# Mutating a minibinder against an Owenweeksia hongkongensis N-acetyltransferase domain-containing protein

Target sequence: MGSMNILQTTKITESQKVELSKLWNSEYPEALAHKSLEDFDKYLNGVTNHKHFLMCDDSGSIQGWHFQFTRDNETWFGMIVSTKLQGKGFGSKLLNEGKKDADKLSGWVVDHADYVKTNGTPYSSPLSFYLKHGFKVVPEIKPEGDKLSAVKVVWSKQL

Starting minibinder: QPPSEALLDESYEMLDDGMESFEEKTAGMSEEERQRERQKLDNQKSILEGFYGPGRFEAARRRYRRRR

Predicted starting complex, target first:
């Protein structure tokens, strides 16, 4: 891995959209995969006030993605880091760039190990990572038998 | 059906059934208890919209309504 640069943008290109769709489908649970670029585009266009932080290698290839958007007067986020970069501090660097632009970040985080990625390997929950980086779990009450299981995590900037 | 569509459809059905039965299931509850039950449904909806986005969420709603 060469040096990694972070590009901040409010608008992604078609080429970037293709790369992000592949990153999503390869690193997130198969149960959350988009079946087509059209579906991924609908996901991107379904919310407002997007901010994208793209972690790129020396070739310009996207290896990490932190994104923020507004929903119900909250700033929500998601983050995906290529397996190649995991465990090397790149997730922390990317998250810290996102924190500079936000007063509060909310997200739904898978809290179990029952999902698999499209290549059949287990999806590792990022919960412990977010807890180490100042996020707290907000206690939520969920219906029994909910098969899409996640917890809400929140980070607030210290003043 | 791809696994992501199957999970979305199943989760939406559970959410919709919960919303349809809310008044009946909560009729004997205190207002505090009713608010907690409402929060469960709101959270379930927020999770679905968060992970799948409003477009796929709406598509699941339309598929569900056609089956009914």
């Amino acid at each position: 891995m060469g040096s990694m640069n972070i590009l901040q943008t409010t608008k992604i290109t078609e080429s970037q959209k293709v790369e992000l769709s592949k990153l999503w489908n390869s690193e997130y649970p198969e149960a959350l995969a988009h079946k087509s670029l059209e579906d991924f585009d609908k996901y991107l266009n379904g919310v407002t006030n997007h901010k994208h932080f793209l972690m790129c290698d020396d070739s310009g290839s996207i290896q990490g993605w932190h994104f923020q958007f507004t929903r119900d007067n909250e700033t929500w986020f998601g983050m995906i880091v290529s397996t190649k970069l995991q465990g090397k501090g790149f997730g922390s660097k990317l998250l810290n760039e996102g924190k500079k632009d936000a007063d509060k970040l909310s997200g739904w985080v898978v809290d179990h190990a029952d999902y698999v990625k499209t290549n059949g390997t287990p999806y590792s929950s990022p919960l412990s990572f977010y807890l180490k980086h100042g996020f707290k779990v907000v206690p939520e009450i969920k219906p029994e038998g909910d098969k899409l299981s996640a917890v809400k995590v929140v980070w607030s900037k210290q003043l | 059906q791809p696994p992501s569509e199957a999970l979305l459809d199943e989760s939406y059905e559970m959410l919709d059934d919960g919303m349809e039965s809310f008044e009946e299931k909560t009729a004997g509850m205190s207002e505090e208890e009713r608010q907690r039950e409402r929060q469960k449904l709101d959270n379930q909806k927020s999770i679905l919209e968060g992970f799948y986005g409003p477009g796929r969420f709406e598509a699941a709603r339309r598929r569900y309504r056609r089956r009914r």

All structures and effects on binding described here were computed predictions, not measurements.

## S46E

With S46E, binding was likely to be much poorer. Binder Ser46, in helix 2, had hydrogen-bonded to target Arg71 and Trp108, and the variant could not be placed reliably. Glutamate might have paired with the arginine, but was perhaps too bulky beside the tryptophan.

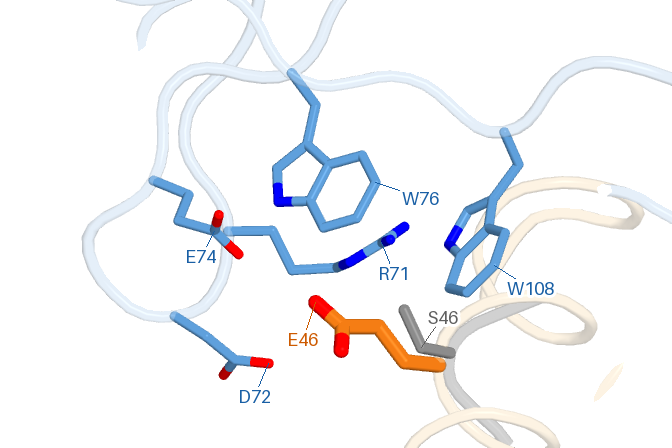
S46E overlaid on the parent pose near target Arg71 and Trp108, with the old side chain gray, the new one orange and target residues blue. Dashes in these pictures mark polar contacts in a single prediction; the text goes by what most predictions agree on, which may be fewer bonds.

## E5F

Introducing E5F greatly weakened predicted binding. Binder Glu5, in helix 1, had sat near the like charge of target Asp39. Removing that repulsion might have helped, yet no dependable complex emerged, and the contacts did not explain why.

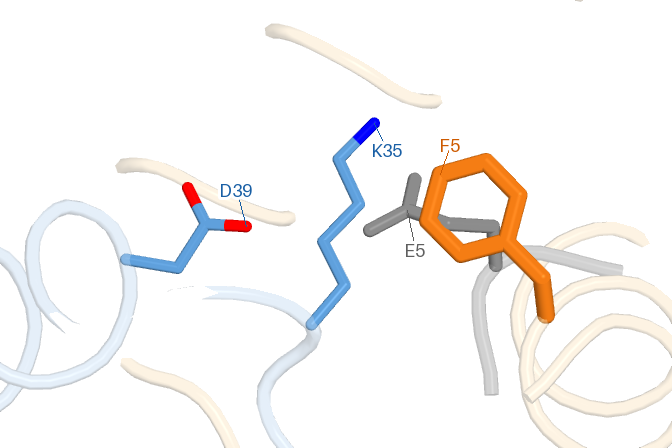
E5F with target Lys35 and Asp39.

## S4H

S4H was expected to weaken binding severely. Binder Ser4 had nestled against target Ala31, Leu32 and Ala33, hydrogen-bonding to the Ala33 backbone. The variant's placement was uncertain, possibly because a ring could not fit so near the main chain.

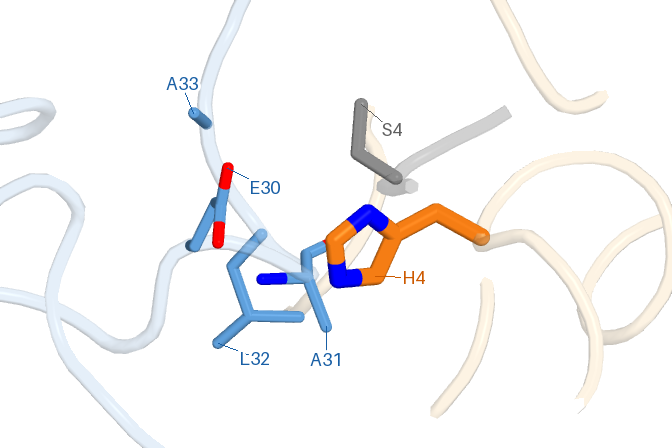
S4H with target Glu30 through Ala33.

## M14Q+E49L

Compared with the starting design, M14Q+E49L was predicted to enhance affinity. In binder helix 1, Met14 had rested on target Gly145 and Asp146, whereas Gln14 only brushed that loop. In helix 2, Glu49 had grazed target Arg71, whereas Leu49 lay against it, plausibly using the arginine's aliphatic stem. Neither mutation could be credited separately, and the pair became the parent sequence.

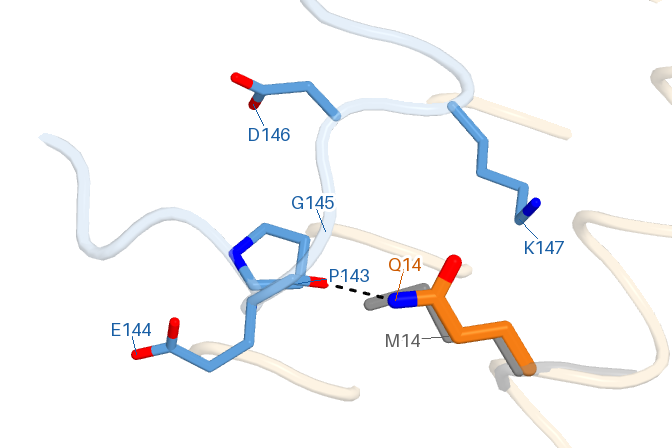
M14Q beside the target loop from Pro143 to Lys147.

## Q14R

Q14R likely meant much worse binding. Binder Gln14 had lightly touched target Glu144, Gly145 and Lys147, and with arginine no trustworthy arrangement was found. A positive charge near Lys147 may have been unwelcome, although the loop also offered acidic partners.

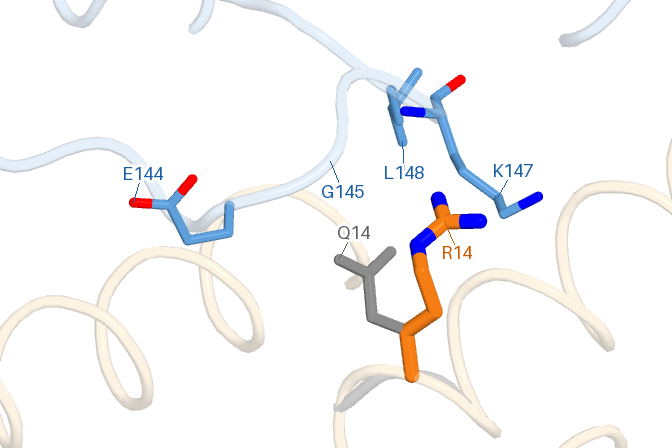
Q14R overlaid on the parent pose near target Glu144, Gly145 and Lys147.

## N43L+I47Y

If N43L+I47Y was made, binding was likely to be poorer. Binder Asn43 and Ile47 had both contacted target Trp108, with Asn43 also hydrogen-bonding to the target's Ile141 backbone and Ile47 reaching its Leu148. The binder settled into a different pose, with both new residues against target Leu32. Losing a polar anchor or enlarging residue 47 could have displaced it.

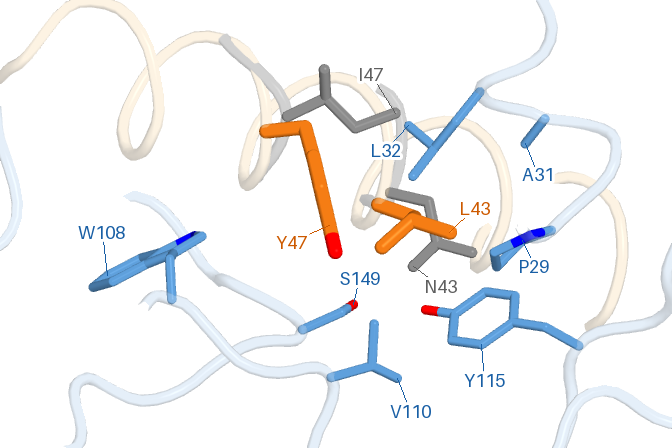
N43L+I47Y with the old binder overlaid on the new pose, near target Pro29, Leu32, Trp108 and Tyr115.

## I47F+P54A

Introducing I47F+P54A sharply weakened predicted binding. Binder Phe47 kept the isoleucine's partners, target Trp108 and Leu148, and added Ala150. In helix 3, Pro54 had rested on target Gly46 and Val47, but Ala54 made no consistent contact. Binder Arg56 also lost its salt bridge to target Asp39. This variant alone could not apportion the damage.

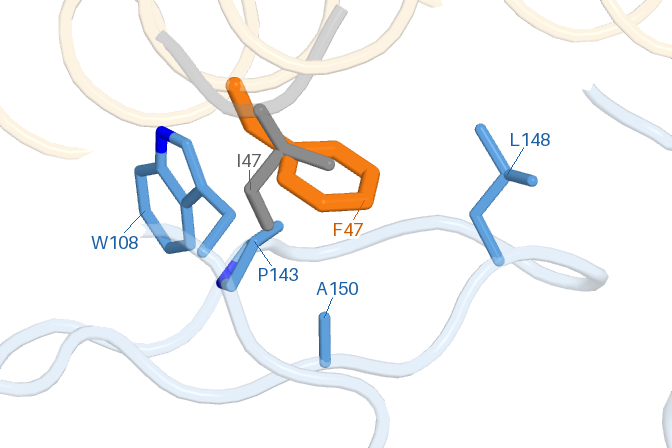
I47F with target Trp108, Pro143, Leu148 and Ala150.

## I47F

I47F alone was expected to weaken binding greatly, so P54A was not needed to explain the previous result. The ring reached target Pro143 and Ala150 as well as Trp108 and Leu148, but binder Asn43 lost its hydrogen bond and Arg56 its salt bridge. The extra bulk apparently gained local contact at the expense of polar anchors elsewhere.

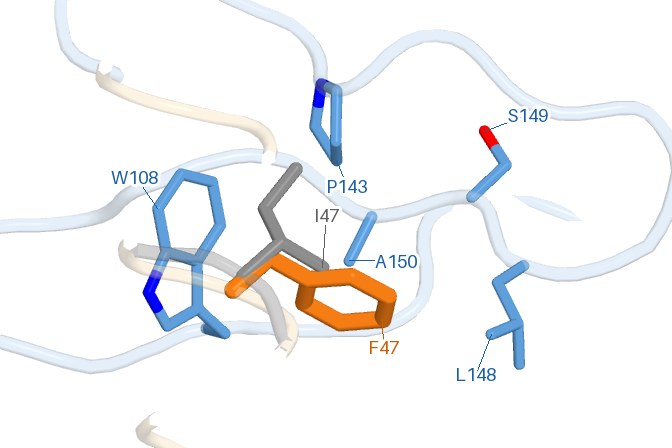
I47F with target Trp108, Pro143 and Leu148 through Ala150.

## R56Y

Relative to the parent sequence, R56Y was predicted to reduce affinity. Binder Arg56, in helix 3, had formed a salt bridge with target Asp39 and a hydrogen bond to the Ala33 backbone. Tyrosine still touched target His34 and hydrogen-bonded to Asp39, but gave up both the charge pairing and the backbone bond, which probably explained the loss.

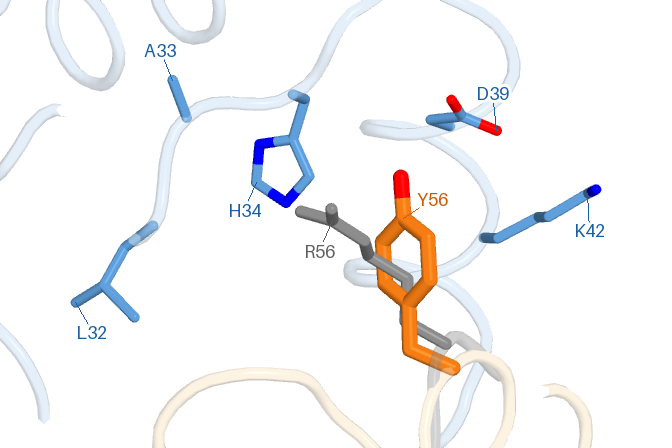
R56Y with target Ala33, His34, Asp39 and Lys42.

## I47T+F51Y

For I47T+F51Y, the prediction was much worse binding. Binder Ile47 and Phe51 had shared target Trp108 and Leu148, with Phe51 also reaching Leu32 and Ala150. The variant had no reliable binding mode. Each mutation brought a hydroxyl to a hydrophobic patch, where burial without a partner would be costly, but either could have been responsible.

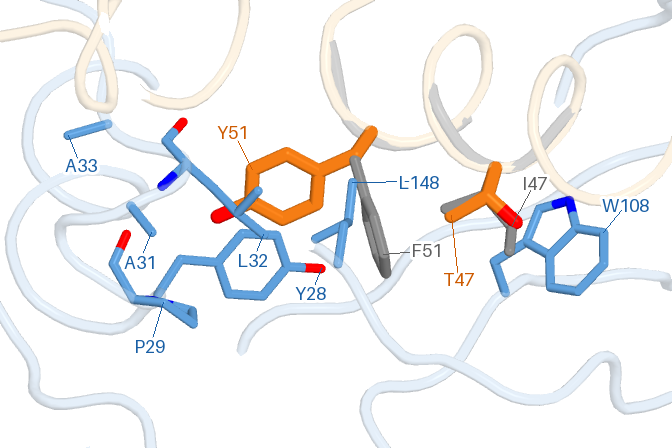
I47T+F51Y overlaid on the parent pose near target Leu32, Trp108 and Leu148.

## K40M

With K40M, binding was likely to be far poorer. Binder Lys40, in helix 2, had lain along target Ile141, Lys142 and Pro143. Methionine offered a similar shape without the charge, yet the complex became uncertain. Lysine had shown no salt bridge, so the contacts gave no clear reason.

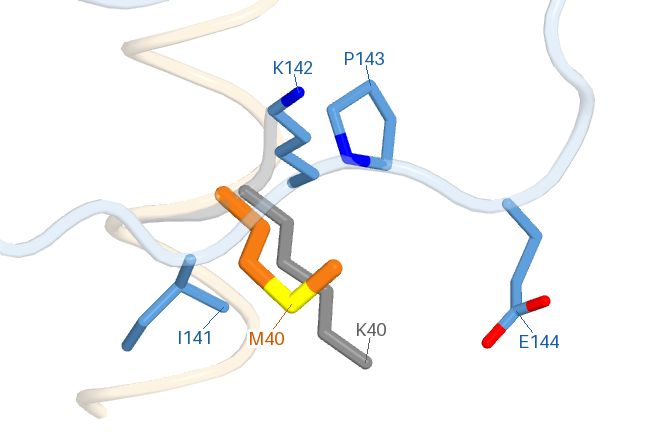
K40M overlaid on the parent pose near target Ile141 through Glu144.

## K40L

Introducing K40L also greatly weakened predicted binding, leaving no convincing pose. The failure of both a straight and a branched nonpolar side chain suggested that lysine's charged tip mattered, perhaps through solvation or longer-range attraction to target Glu144.

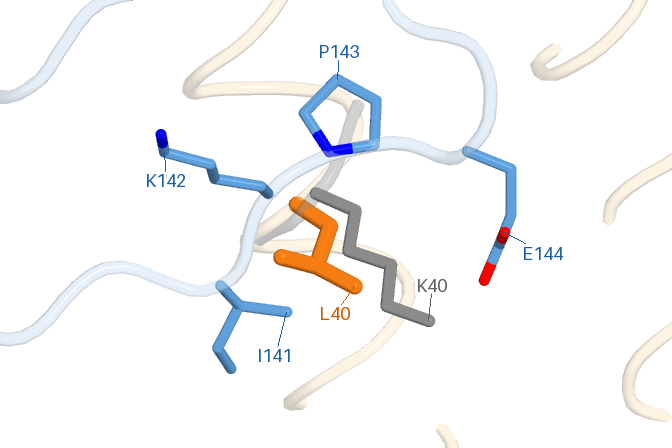
K40L overlaid on the parent pose near target Ile141 through Glu144.

## S4F+S46Q

S4F+S46Q was expected to weaken binding severely. Binder Phe4 touched target Ala33 and Lys35, but lost serine's hydrogen bond to the Ala33 backbone. Gln46 stayed against target Trp108 without hydrogen-bonding to it. The individual costs were unresolved, though the result fitted the earlier signs that both sites suited a small hydroxyl side chain.

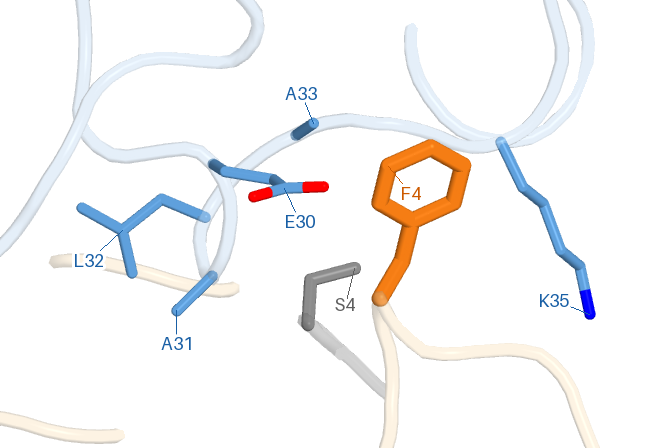
S4F with target Glu30 through Ala33 and Lys35.

## Q14L+G53S

Against the parent sequence, Q14L+G53S was predicted to reduce affinity. Binder Leu14 leaned on target Asp146, where glutamine had only skimmed the loop. Loop residue Gly53 had grazed target Tyr43, whereas Ser53 contacted Lys42 and Tyr43 and hydrogen-bonded to Asp39. Binder Ser4, Phe51 and Pro54 lost contacts, however. The loop may have needed glycine's flexibility, but that mutation was not isolated.

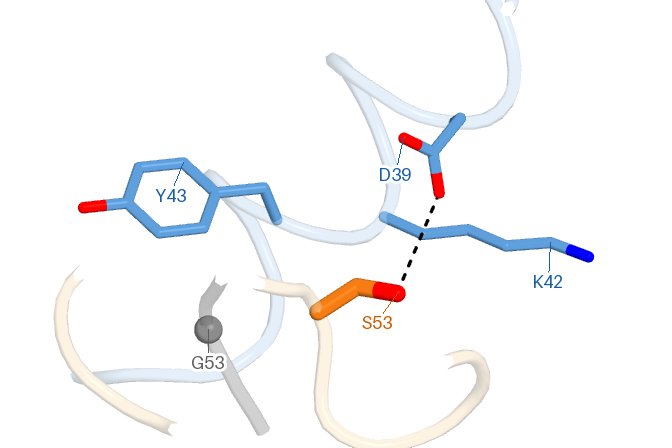
G53S with target Asp39, Lys42 and Tyr43.

## G50Y

G50Y likely meant better binding. Binder Gly50, in helix 2, had scarcely reached target Tyr43 and Arg71. Tyrosine settled among target Phe69, Trp76, Phe77, Gly107 and Trp108 and hydrogen-bonded to the Phe77 backbone, while its own backbone bonded to target Tyr43. It apparently filled a vacant aromatic pocket that also satisfied its hydroxyl, outweighing binder Phe51's loss of target Leu148 and Ala150. G50Y joined the parent sequence.

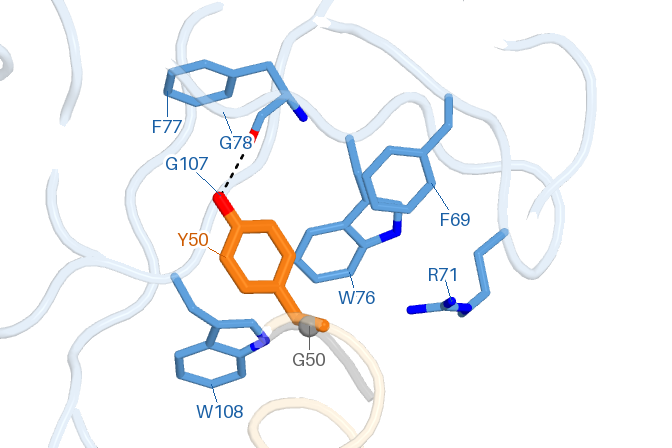
G50Y with target Phe69, Trp76, Phe77, Gly107 and Trp108.

## E10S

With E10S, binding was likely to be comparable. Binder Glu10, in helix 1, had formed a salt bridge with target Lys147, and serine kept the contact without the charge. The bridge seemed dispensable, as solvent-exposed ones often are. The parent sequence retained Glu10.

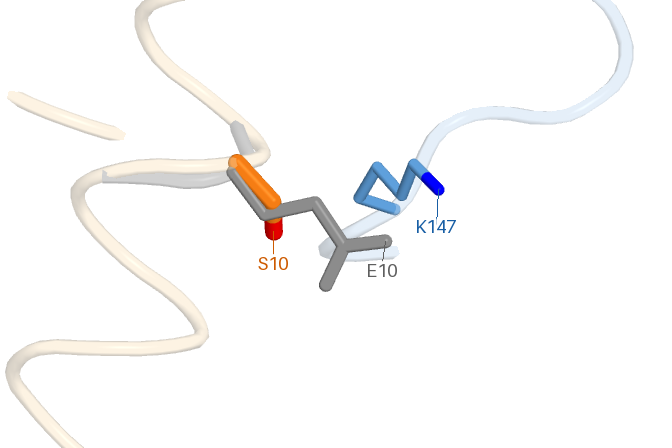
E10S with target Lys147.

## E10D+K40F

Introducing E10D+K40F greatly weakened predicted binding. The binder adopted another pose, with Asp10 pairing with target Lys42 instead of Lys147, and Phe40 meeting target Lys35 instead of Ile141 through Pro143. Earlier results made the loss of Lys40 the likelier cause, though E10D was never tested alone.

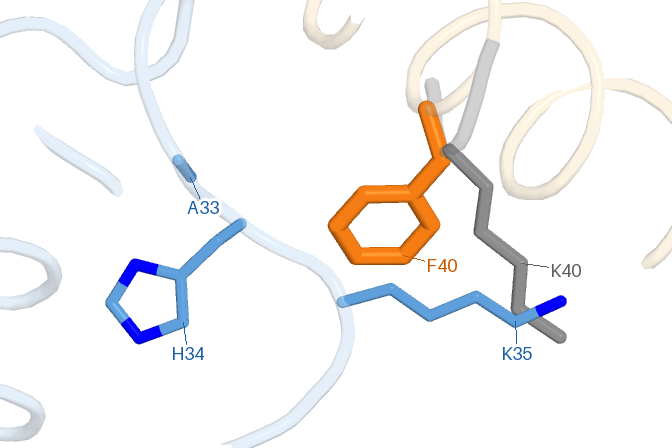
K40F with the old binder overlaid on the new pose, near target Ala33, His34 and Lys35.

## E10L+S11Y

E10L+S11Y was expected to weaken binding. Binder Leu10 had no stable partner. Tyr11 covered target Lys147 and Leu148, which serine had only brushed, while binder Leu7 lost both and Tyr50 lost its backbone bond to target Tyr43. Since the Glu10 salt bridge had seemed dispensable, crowding by Tyr11 was a plausible but unproven cause.

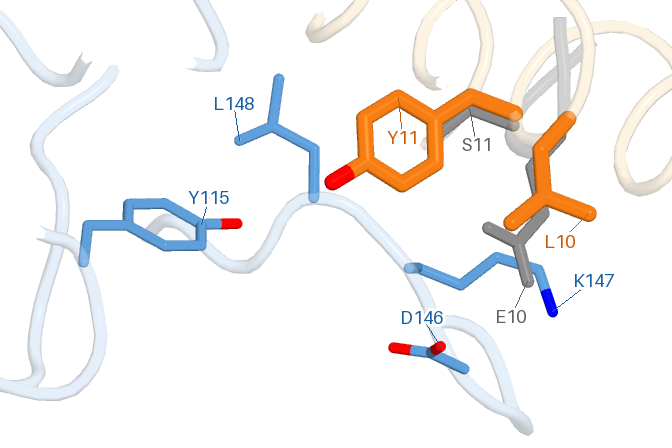
E10L+S11Y with target Tyr115, Asp146, Lys147 and Leu148.

## S46V

Compared with the parent sequence, S46V was predicted to reduce affinity greatly. Binder Ser46 had hydrogen-bonded to target Trp108, whereas valine lay against target Leu32, Lys147 and Leu148 in a different pose. Together with the glutamate and glutamine variants, this suggested that the site needed serine's small size, its hydroxyl, or both.

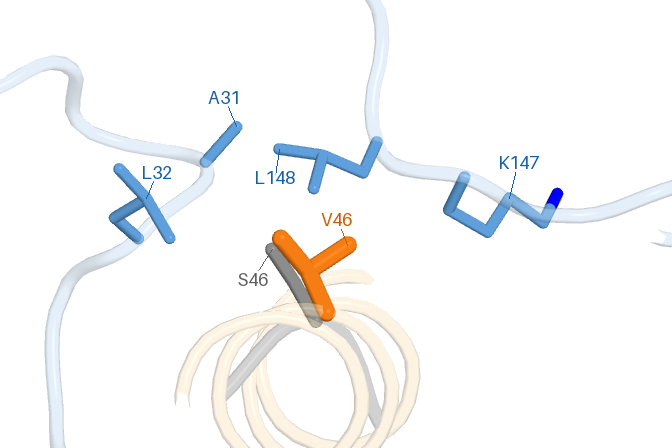
S46V with the old binder overlaid on the new pose, near target Leu32, Lys147 and Leu148.

## The final design

The best design carried M14Q+E49L+G50Y. Its interface was modelled with confidence, and it was predicted to bind far better than the starting minibinder.

Final sequence: QPPSEALLDESYEQLDDGMESFEEKTAGMSEEERQRERQKLDNQKSILLYFYGPGRFEAARRRYRRRR

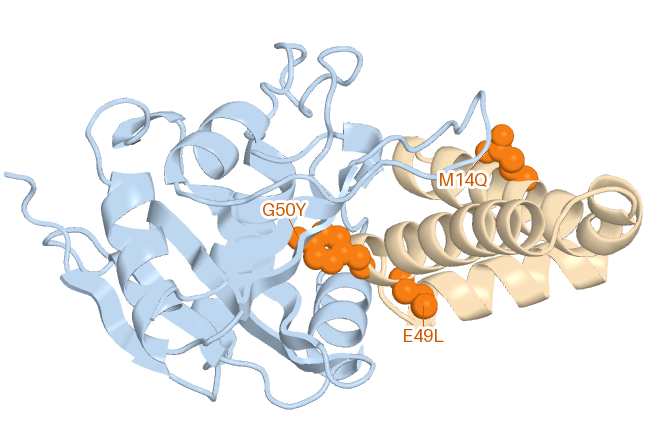
The final complex, with the target pale blue, the binder pale orange and side chains differing from the start as orange spheres.

## What the predictions favored

The predictions favored a helix 2 fitted closely around target Trp108. The clearest gain came from tyrosine at binder position 50, filling the aromatic pocket and bonding to the target's Phe77 backbone. Around it, the preferred binder residues were a medium-sized aliphatic Ile47, a nonpolar aromatic Phe51, a small hydrogen-bonding Ser46 and a polar Asn43, although the evidence for 43 and 51 came only from paired mutations. Gln14 and Leu49 were likewise favored only as a pair.

Toward the edges, the predictions favored a small Ser4 against the target's Ala33 backbone, a positive Arg56 opposite target Asp39, and Lys40 along target Ile141 through Pro143. Binder position 10 tolerated serine in place of glutamate.

The changes to avoid were larger side chains at binder positions 4, 46 and 47, nonpolar replacements for Lys40, phenylalanine at 5, arginine at 14 and loss of the charge at 56. Added bulk was predicted to help where the target offered an empty pocket, and generally to hurt where the fit was already close.